Binding a Thomasclavelia head-tail adaptor protein with a minibinder

A strand tyrosine, able to offer both an aromatic face and a hydrogen bond, marked the site on this head-tail adaptor protein from Thomasclavelia. The site also took in the target's N-terminus and an acidic turn. All structures and binding effects described here were inferred by computation, and none was observed experimentally.

Target sequence, possibly a single domain: MTFDDGIIKIYRLVNVSEKGDKPKYKTFYKSSFYFSYETLGLTRYYTALANNEKIETVVNIYQDRSIRVNDIARFEDDSEFKIVLAQHFKDSDGIDCTKLSLERMNKNVCCFET

Starting binder, 88 residues: MSDEEFERETRTSIREARRALSELKPISGSSPEAAAARAEVLSFLKRLLGLVSTNDPEAFRRLRRRVERALNRARRIFARYRFRRRRQ

The binder's first helix set E7, T10, R11 and I14 against that tyrosine, target Y34, while its second helix reached target F3, Y62, D93 and I95. Each mutant carried two swaps in the working design, meaning the best binder up to that point.

1. With E7->D and R18->K, both in the first helix, predicted binding was stronger. D7 kept the hydrogen bond to target Y34, though it lay near the like charge of target E76. K18 preserved the salt bridges to target D91 and D93 and added packing against M1, which may have helped. This mutant became the working design.

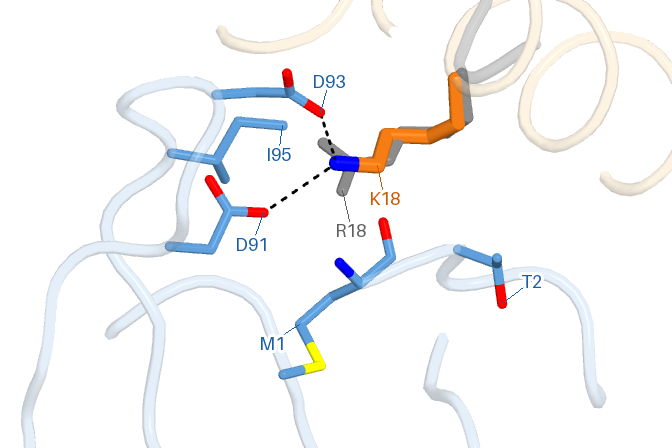
R18->K beside target M1, T2, D91, D93 and I95, with the old side chain gray, the new one orange and target residues blue. Only one of the repeated predictions is pictured each time, with dashes for its possible hydrogen bonds; the text follows the consensus of the predictions, so the two can differ.

2. The pair T10->I and L45->F was predicted to be strongly deleterious. T10 in the first helix had rested on target Y34, and L45 in the second had only grazed target I95. The mutant could not be placed reliably on the target, leaving no contacts to explain the loss.

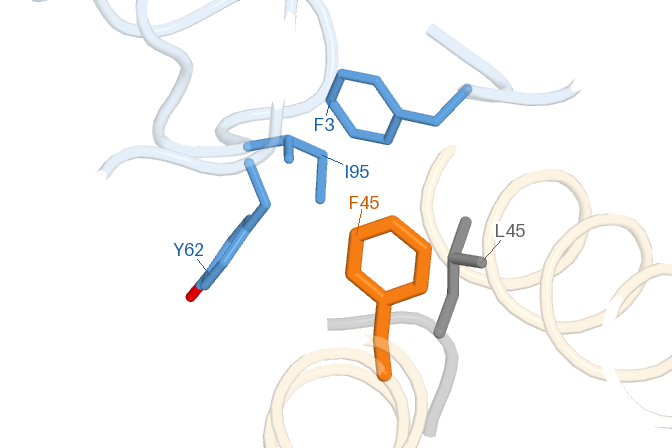
L45->F with target F3, Y62 and I95.

3. After K18->R and L49->H, predicted binding was much weaker, and no dependable complex emerged. Arginine had already been accommodated at position 18 in the starting binder, so suspicion fell on the histidine. Its ring may have fitted poorly where L49, in the second helix, had met target F3, Y62 and I95.

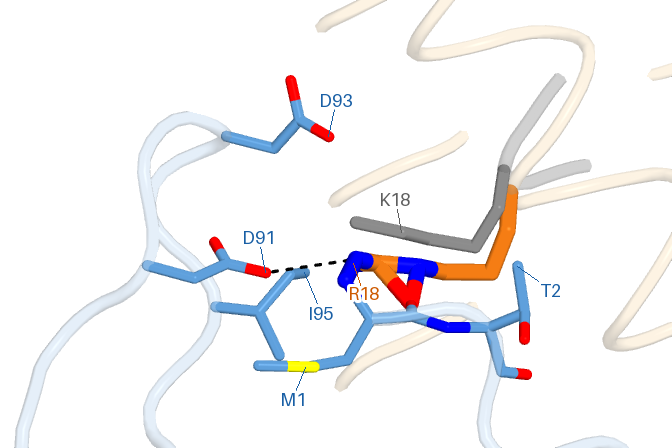
K18->R among target M1, T2, D91, D93 and I95.

4. Combining R38->Y and L45->F in the second helix was predicted to be beneficial, and both were carried forward. Position 38 traded a salt bridge with target D93 for a hydrogen bond to its backbone. F45 packed against target F3 and I95, plausibly filling nonpolar space that leucine had hardly reached. Binder S22 and K25 also gained contact with target D93. The acceptance of F45 here pointed to T10->I as the trouble in mutant 2, unless the phenylalanine depended on Y38.

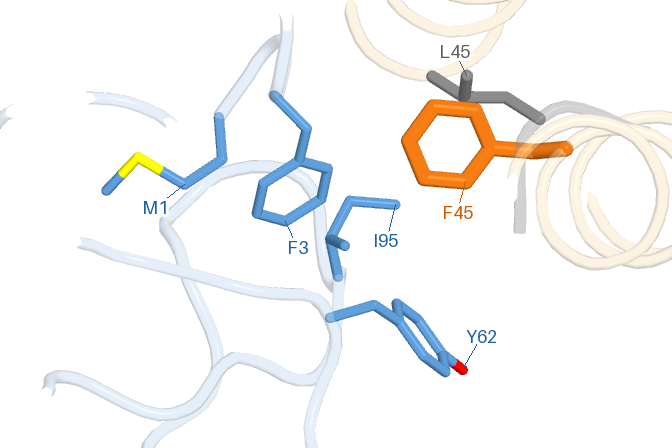
L45->F with target M1, F3, Y62 and I95.

5. R11->F with S22->D made predicted binding far weaker, with no trustworthy arrangement of the chains. In the first helix, R11 had lain against target D4 and Y34, and S22 had hydrogen-bonded to target D93. Removing a positive charge near one aspartate and adding a negative charge near another could each have hurt.

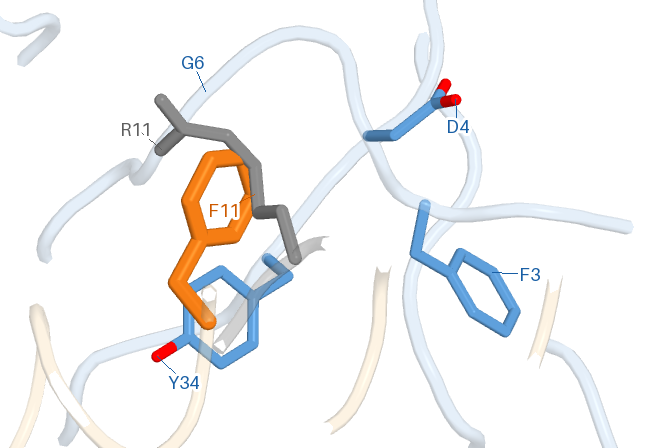
R11->F near target F3, D4, G6 and Y34.

6. The mutant carrying R11->P and Y38->V was predicted to be highly deleterious, and its binding mode was unresolved. Proline lacks the backbone NH that a helix uses and may have distorted the first helix. Valine could not have reproduced the side-chain hydrogen bond from Y38 to the backbone of target D93.

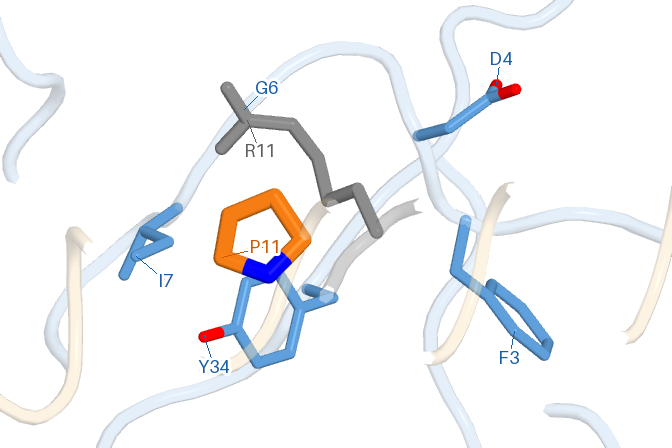
R11->P near target F3, D4, G6, I7 and Y34.

7. When K25->R was paired with L49->N, predicted binding was stronger. K25 in the first helix had simply leaned on target D93, whereas R25 lay along target S92, D93 and G94 and hydrogen-bonded to the backbone of D91 and S92. Arginine's broad guanidinium group suits such a turn. N49 kept contact with target F3 and Y62 but gave up Y34, suggesting that polarity alone had not been the problem with H49. Both swaps entered the working design.

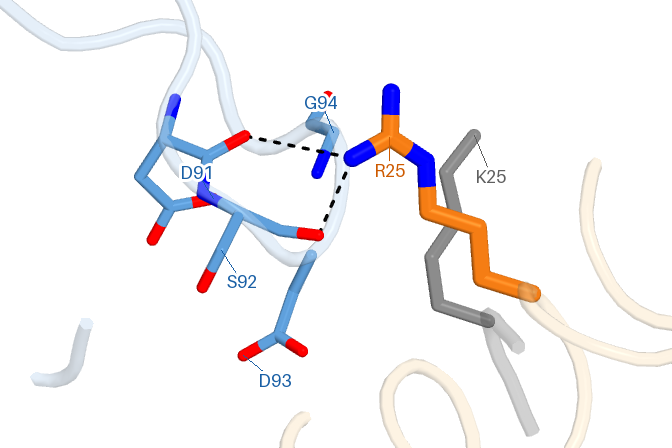
K25->R beside target D91, S92, D93 and G94.

8. For K18->E and L48->A, predicted binding was much weaker, and the model gave no credible complex. K18 had formed a salt bridge with target D93, so reversing its charge probably brought repulsion. L48 in the second helix had only brushed target Y34, although it might have supported the binder's fold.

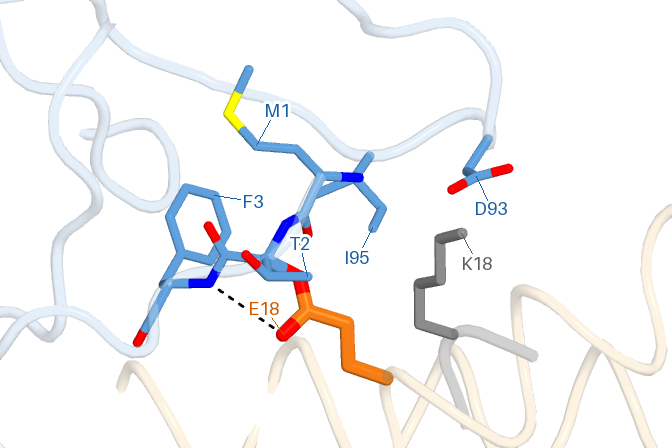
K18->E among target M1, T2, F3, D93 and I95.

9. Together, R11->H and R25->N were predicted to be deleterious. H11 still touched target Y34, but its hydrogen bond went to the backbone of target F3 instead of G6. N25 held the bond to target S92 while losing the one to D91 and the packing on S92 and G94. The shorter side chain seemed unable to span the turn.

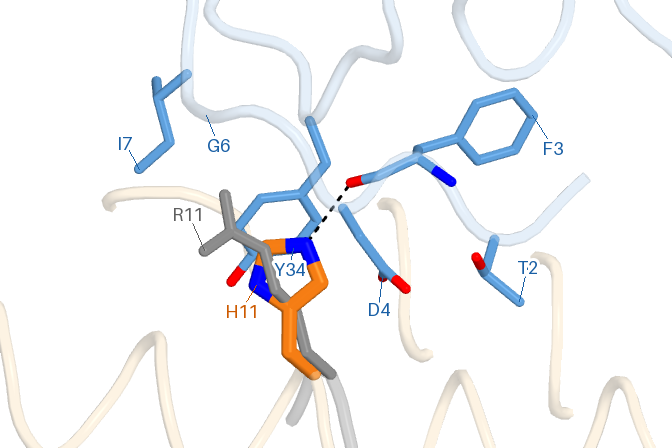
R11->H with target T2, F3, D4, G6, I7 and Y34.

10. R25->K and K46->I left predicted binding weaker. K25 retained the positive charge but lost the hydrogen bonds to the target backbone, suggesting that arginine supplied more than charge. In the second helix, I46 met target Y62 as lysine had. Binder L42 and N49 also lost contact with target I95 and F3, respectively, so either swap could have contributed.

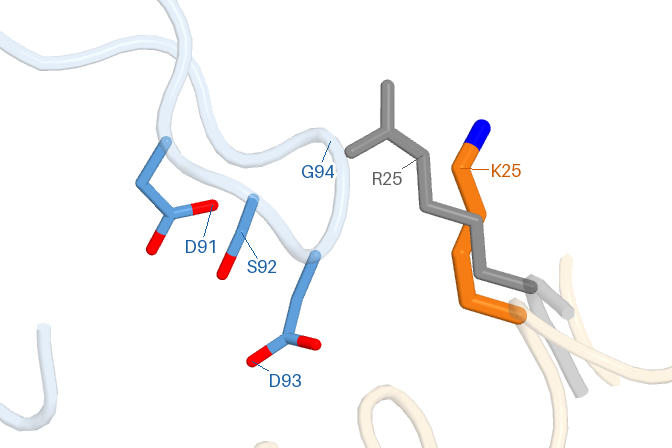
R25->K beside target D91, S92, D93 and G94.

11. The swaps D7->M and R11->Q were predicted to be strongly deleterious. M7 stayed against target I7 and Y34, with a backbone hydrogen bond replacing the earlier bond to Y34. Q11 kept target Y34 but lost its hold on G6. Binder T10 also parted from target Y34, and binder R25 lost its bond to target D91, hinting at a disturbance along the first helix.

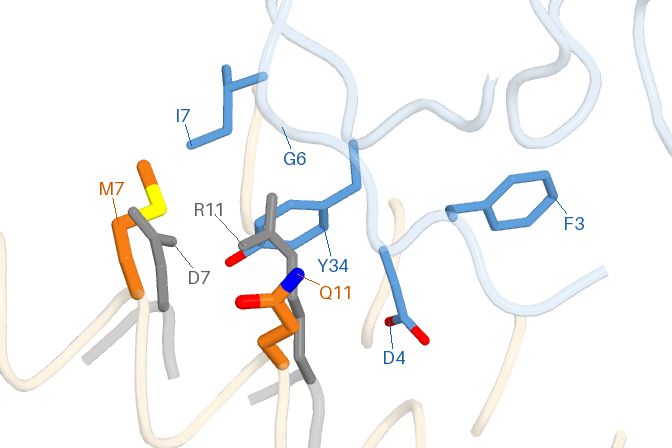
R11->Q and D7->M with target F3, D4, G6, I7 and Y34.

12. With Y38->H and S53->G, predicted binding was weaker. H38 preserved the hydrogen bond to the backbone of target D93, and loop position 53 scarcely met the target before or after. The clearest loss lay elsewhere, as binder D7 stopped packing against target I7 and Y34 and was left with a backbone hydrogen bond. Contacts at the swapped positions did not explain the result.

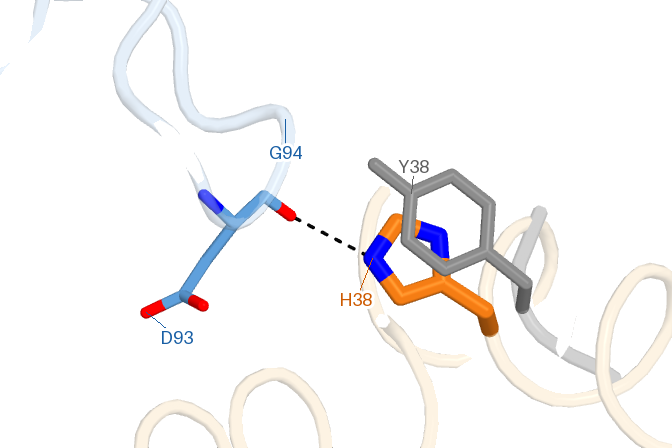
Y38->H beside target D93 and G94.

13. The combination of S22->K and L42->V was predicted to be neutral, and the working design stayed unchanged. K22 rested on target D93 without serine's hydrogen bond, and V42 in the second helix no longer reached target I95. Binder K18 may have compensated by gaining a salt bridge to target D91 and packing against D93 and I95.

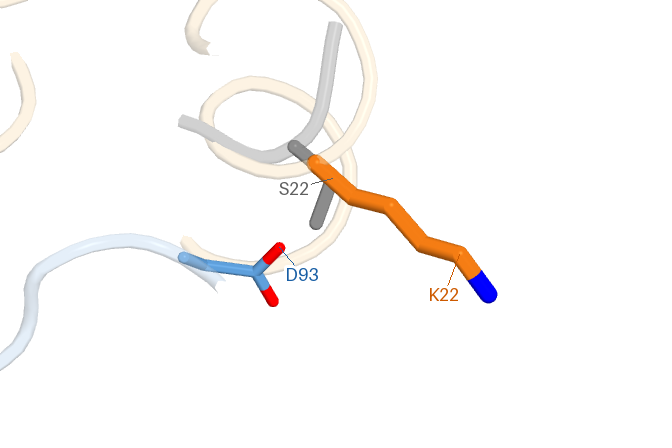
S22->K beside target D93.

14. I14->M and F45->E gave far weaker predicted binding and no reliable placement. I14 in the first helix had touched target Y34, while F45 had sat among target F3, Y62 and I95. Burying a carboxylate in that largely nonpolar patch was the likelier cost, though the methionine was not tested separately.

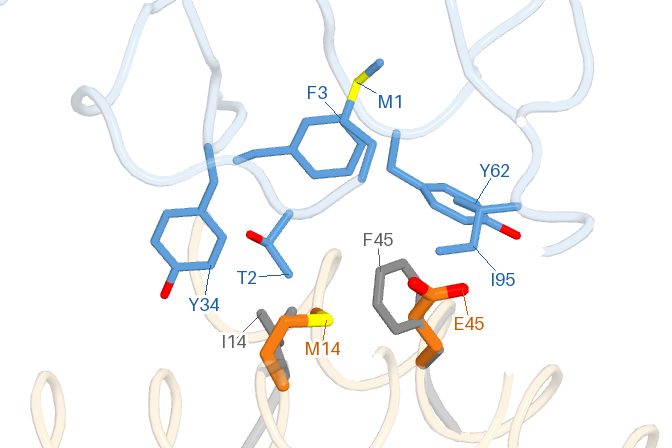
F45->E and I14->M laid onto the working design's pose, with target M1, T2, F3, Y34, Y62 and I95.

15. Introducing L51->A and V52->Y was predicted to be highly deleterious. L51 in the second helix had been marginal to the interface, and alanine made no steady contact. In the binder's loop, V52 had fitted against target I7, S32, F33 and Y34, whereas Y52 lost F33. Binder D7 and R25 lost contacts too, so the bulky ring may have shifted the binder.

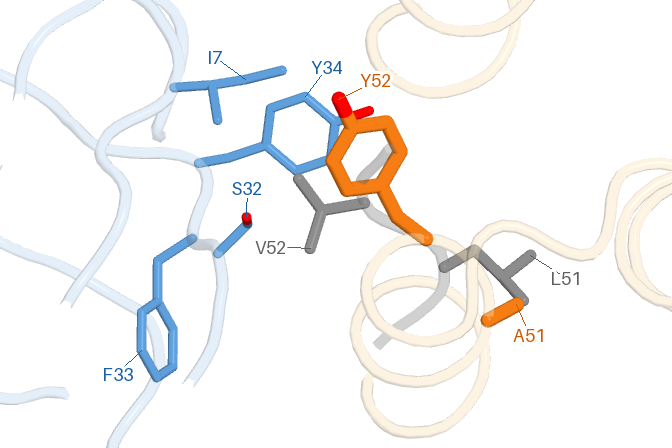
V52->Y and L51->A with target I7, S32, F33 and Y34.

16. After D7->L and F45->M, predicted binding was much weaker, and the binder's position was uncertain. Leucine could not supply aspartate's side-chain hydrogen bond to target Y34. Methionine remained nonpolar but lacked the rigid ring that had met target F3 and Y62. Either loss might have mattered.

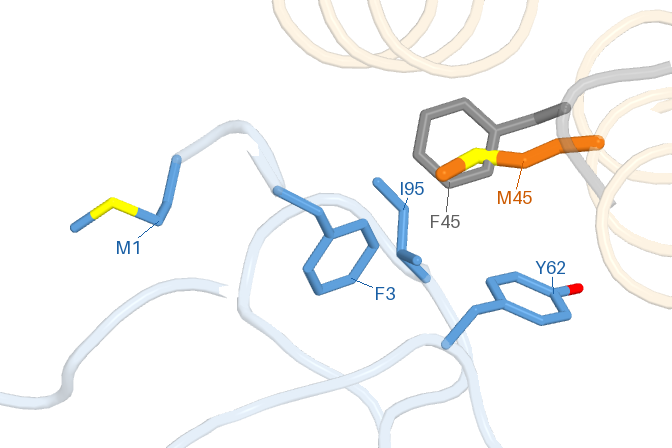
F45->M with target M1, F3, Y62 and I95.

17. F45->L together with V52->Y was predicted to be strongly deleterious, and no convincing complex was found. Leucine at 45 had earlier made only glancing contact with target I95, and tyrosine at 52 had featured in mutant 15. The pair plausibly underfilled one nonpolar patch while crowding another.

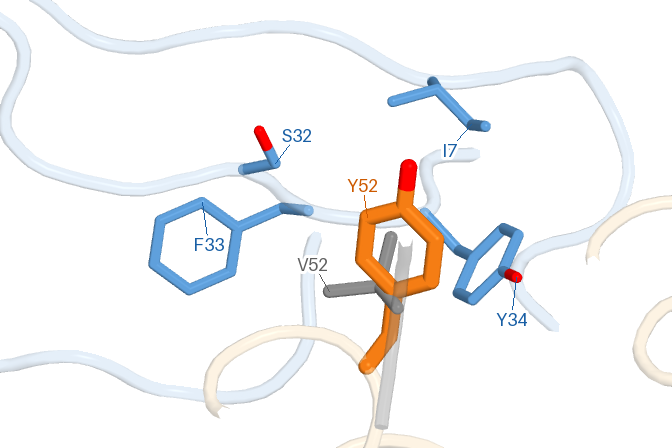
V52->Y with target I7, S32, F33 and Y34.

The best design overall was mutant 7, whose modelled interface was confident and whose predicted binding was far stronger than that of the starting binder. It carried E7->D, R18->K, K25->R, R38->Y, L45->F and L49->N.

Final sequence: MSDEEFDRETRTSIREAKRALSELRPISGSSPEAAAAYAEVLSFFKRLNGLVSTNDPEAFRRLRRRVERALNRARRIFARYRFRRRRQ

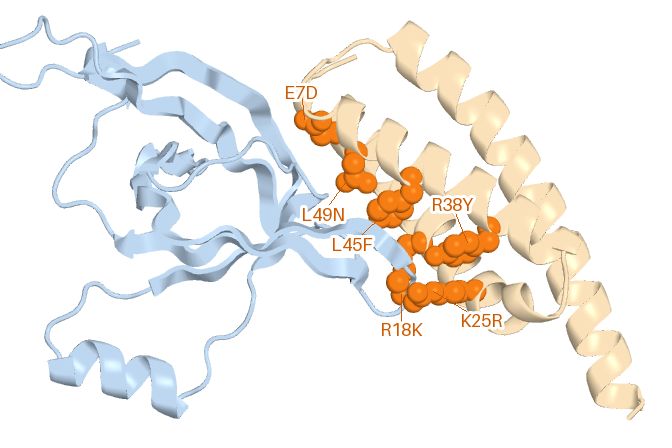
The whole final complex, with the target pale blue, the binder pale orange and side chains that differ from the start as orange spheres.

Because swaps came in pairs, each positional preference remained an inference. At the target's acidic turn, D91 to G94, the predictions favored positive charge and hydrogen-bond donors on the binder: lysine at 18 for a salt bridge, and arginine at 25 and tyrosine at 38 to reach the backbone. Against target F3, Y62 and I95 they favored an aromatic ring at binder position 45, with asparagine accepted at 49. Around target Y34 they favored a short hydrogen-bonding aspartate at binder position 7, arginine at 11 and a compact valine at 52, with T10 and I14 left in place. Binder positions 22 and 42 appeared more forgiving.

The predictions disfavored mutants that placed acids at binder positions 18, 22 or 45, proline in the first helix, histidine at 49 or tyrosine at 52. They also went against those that made position 7 nonpolar, removed the ring at 45 or gave up the arginine at 11 or 25.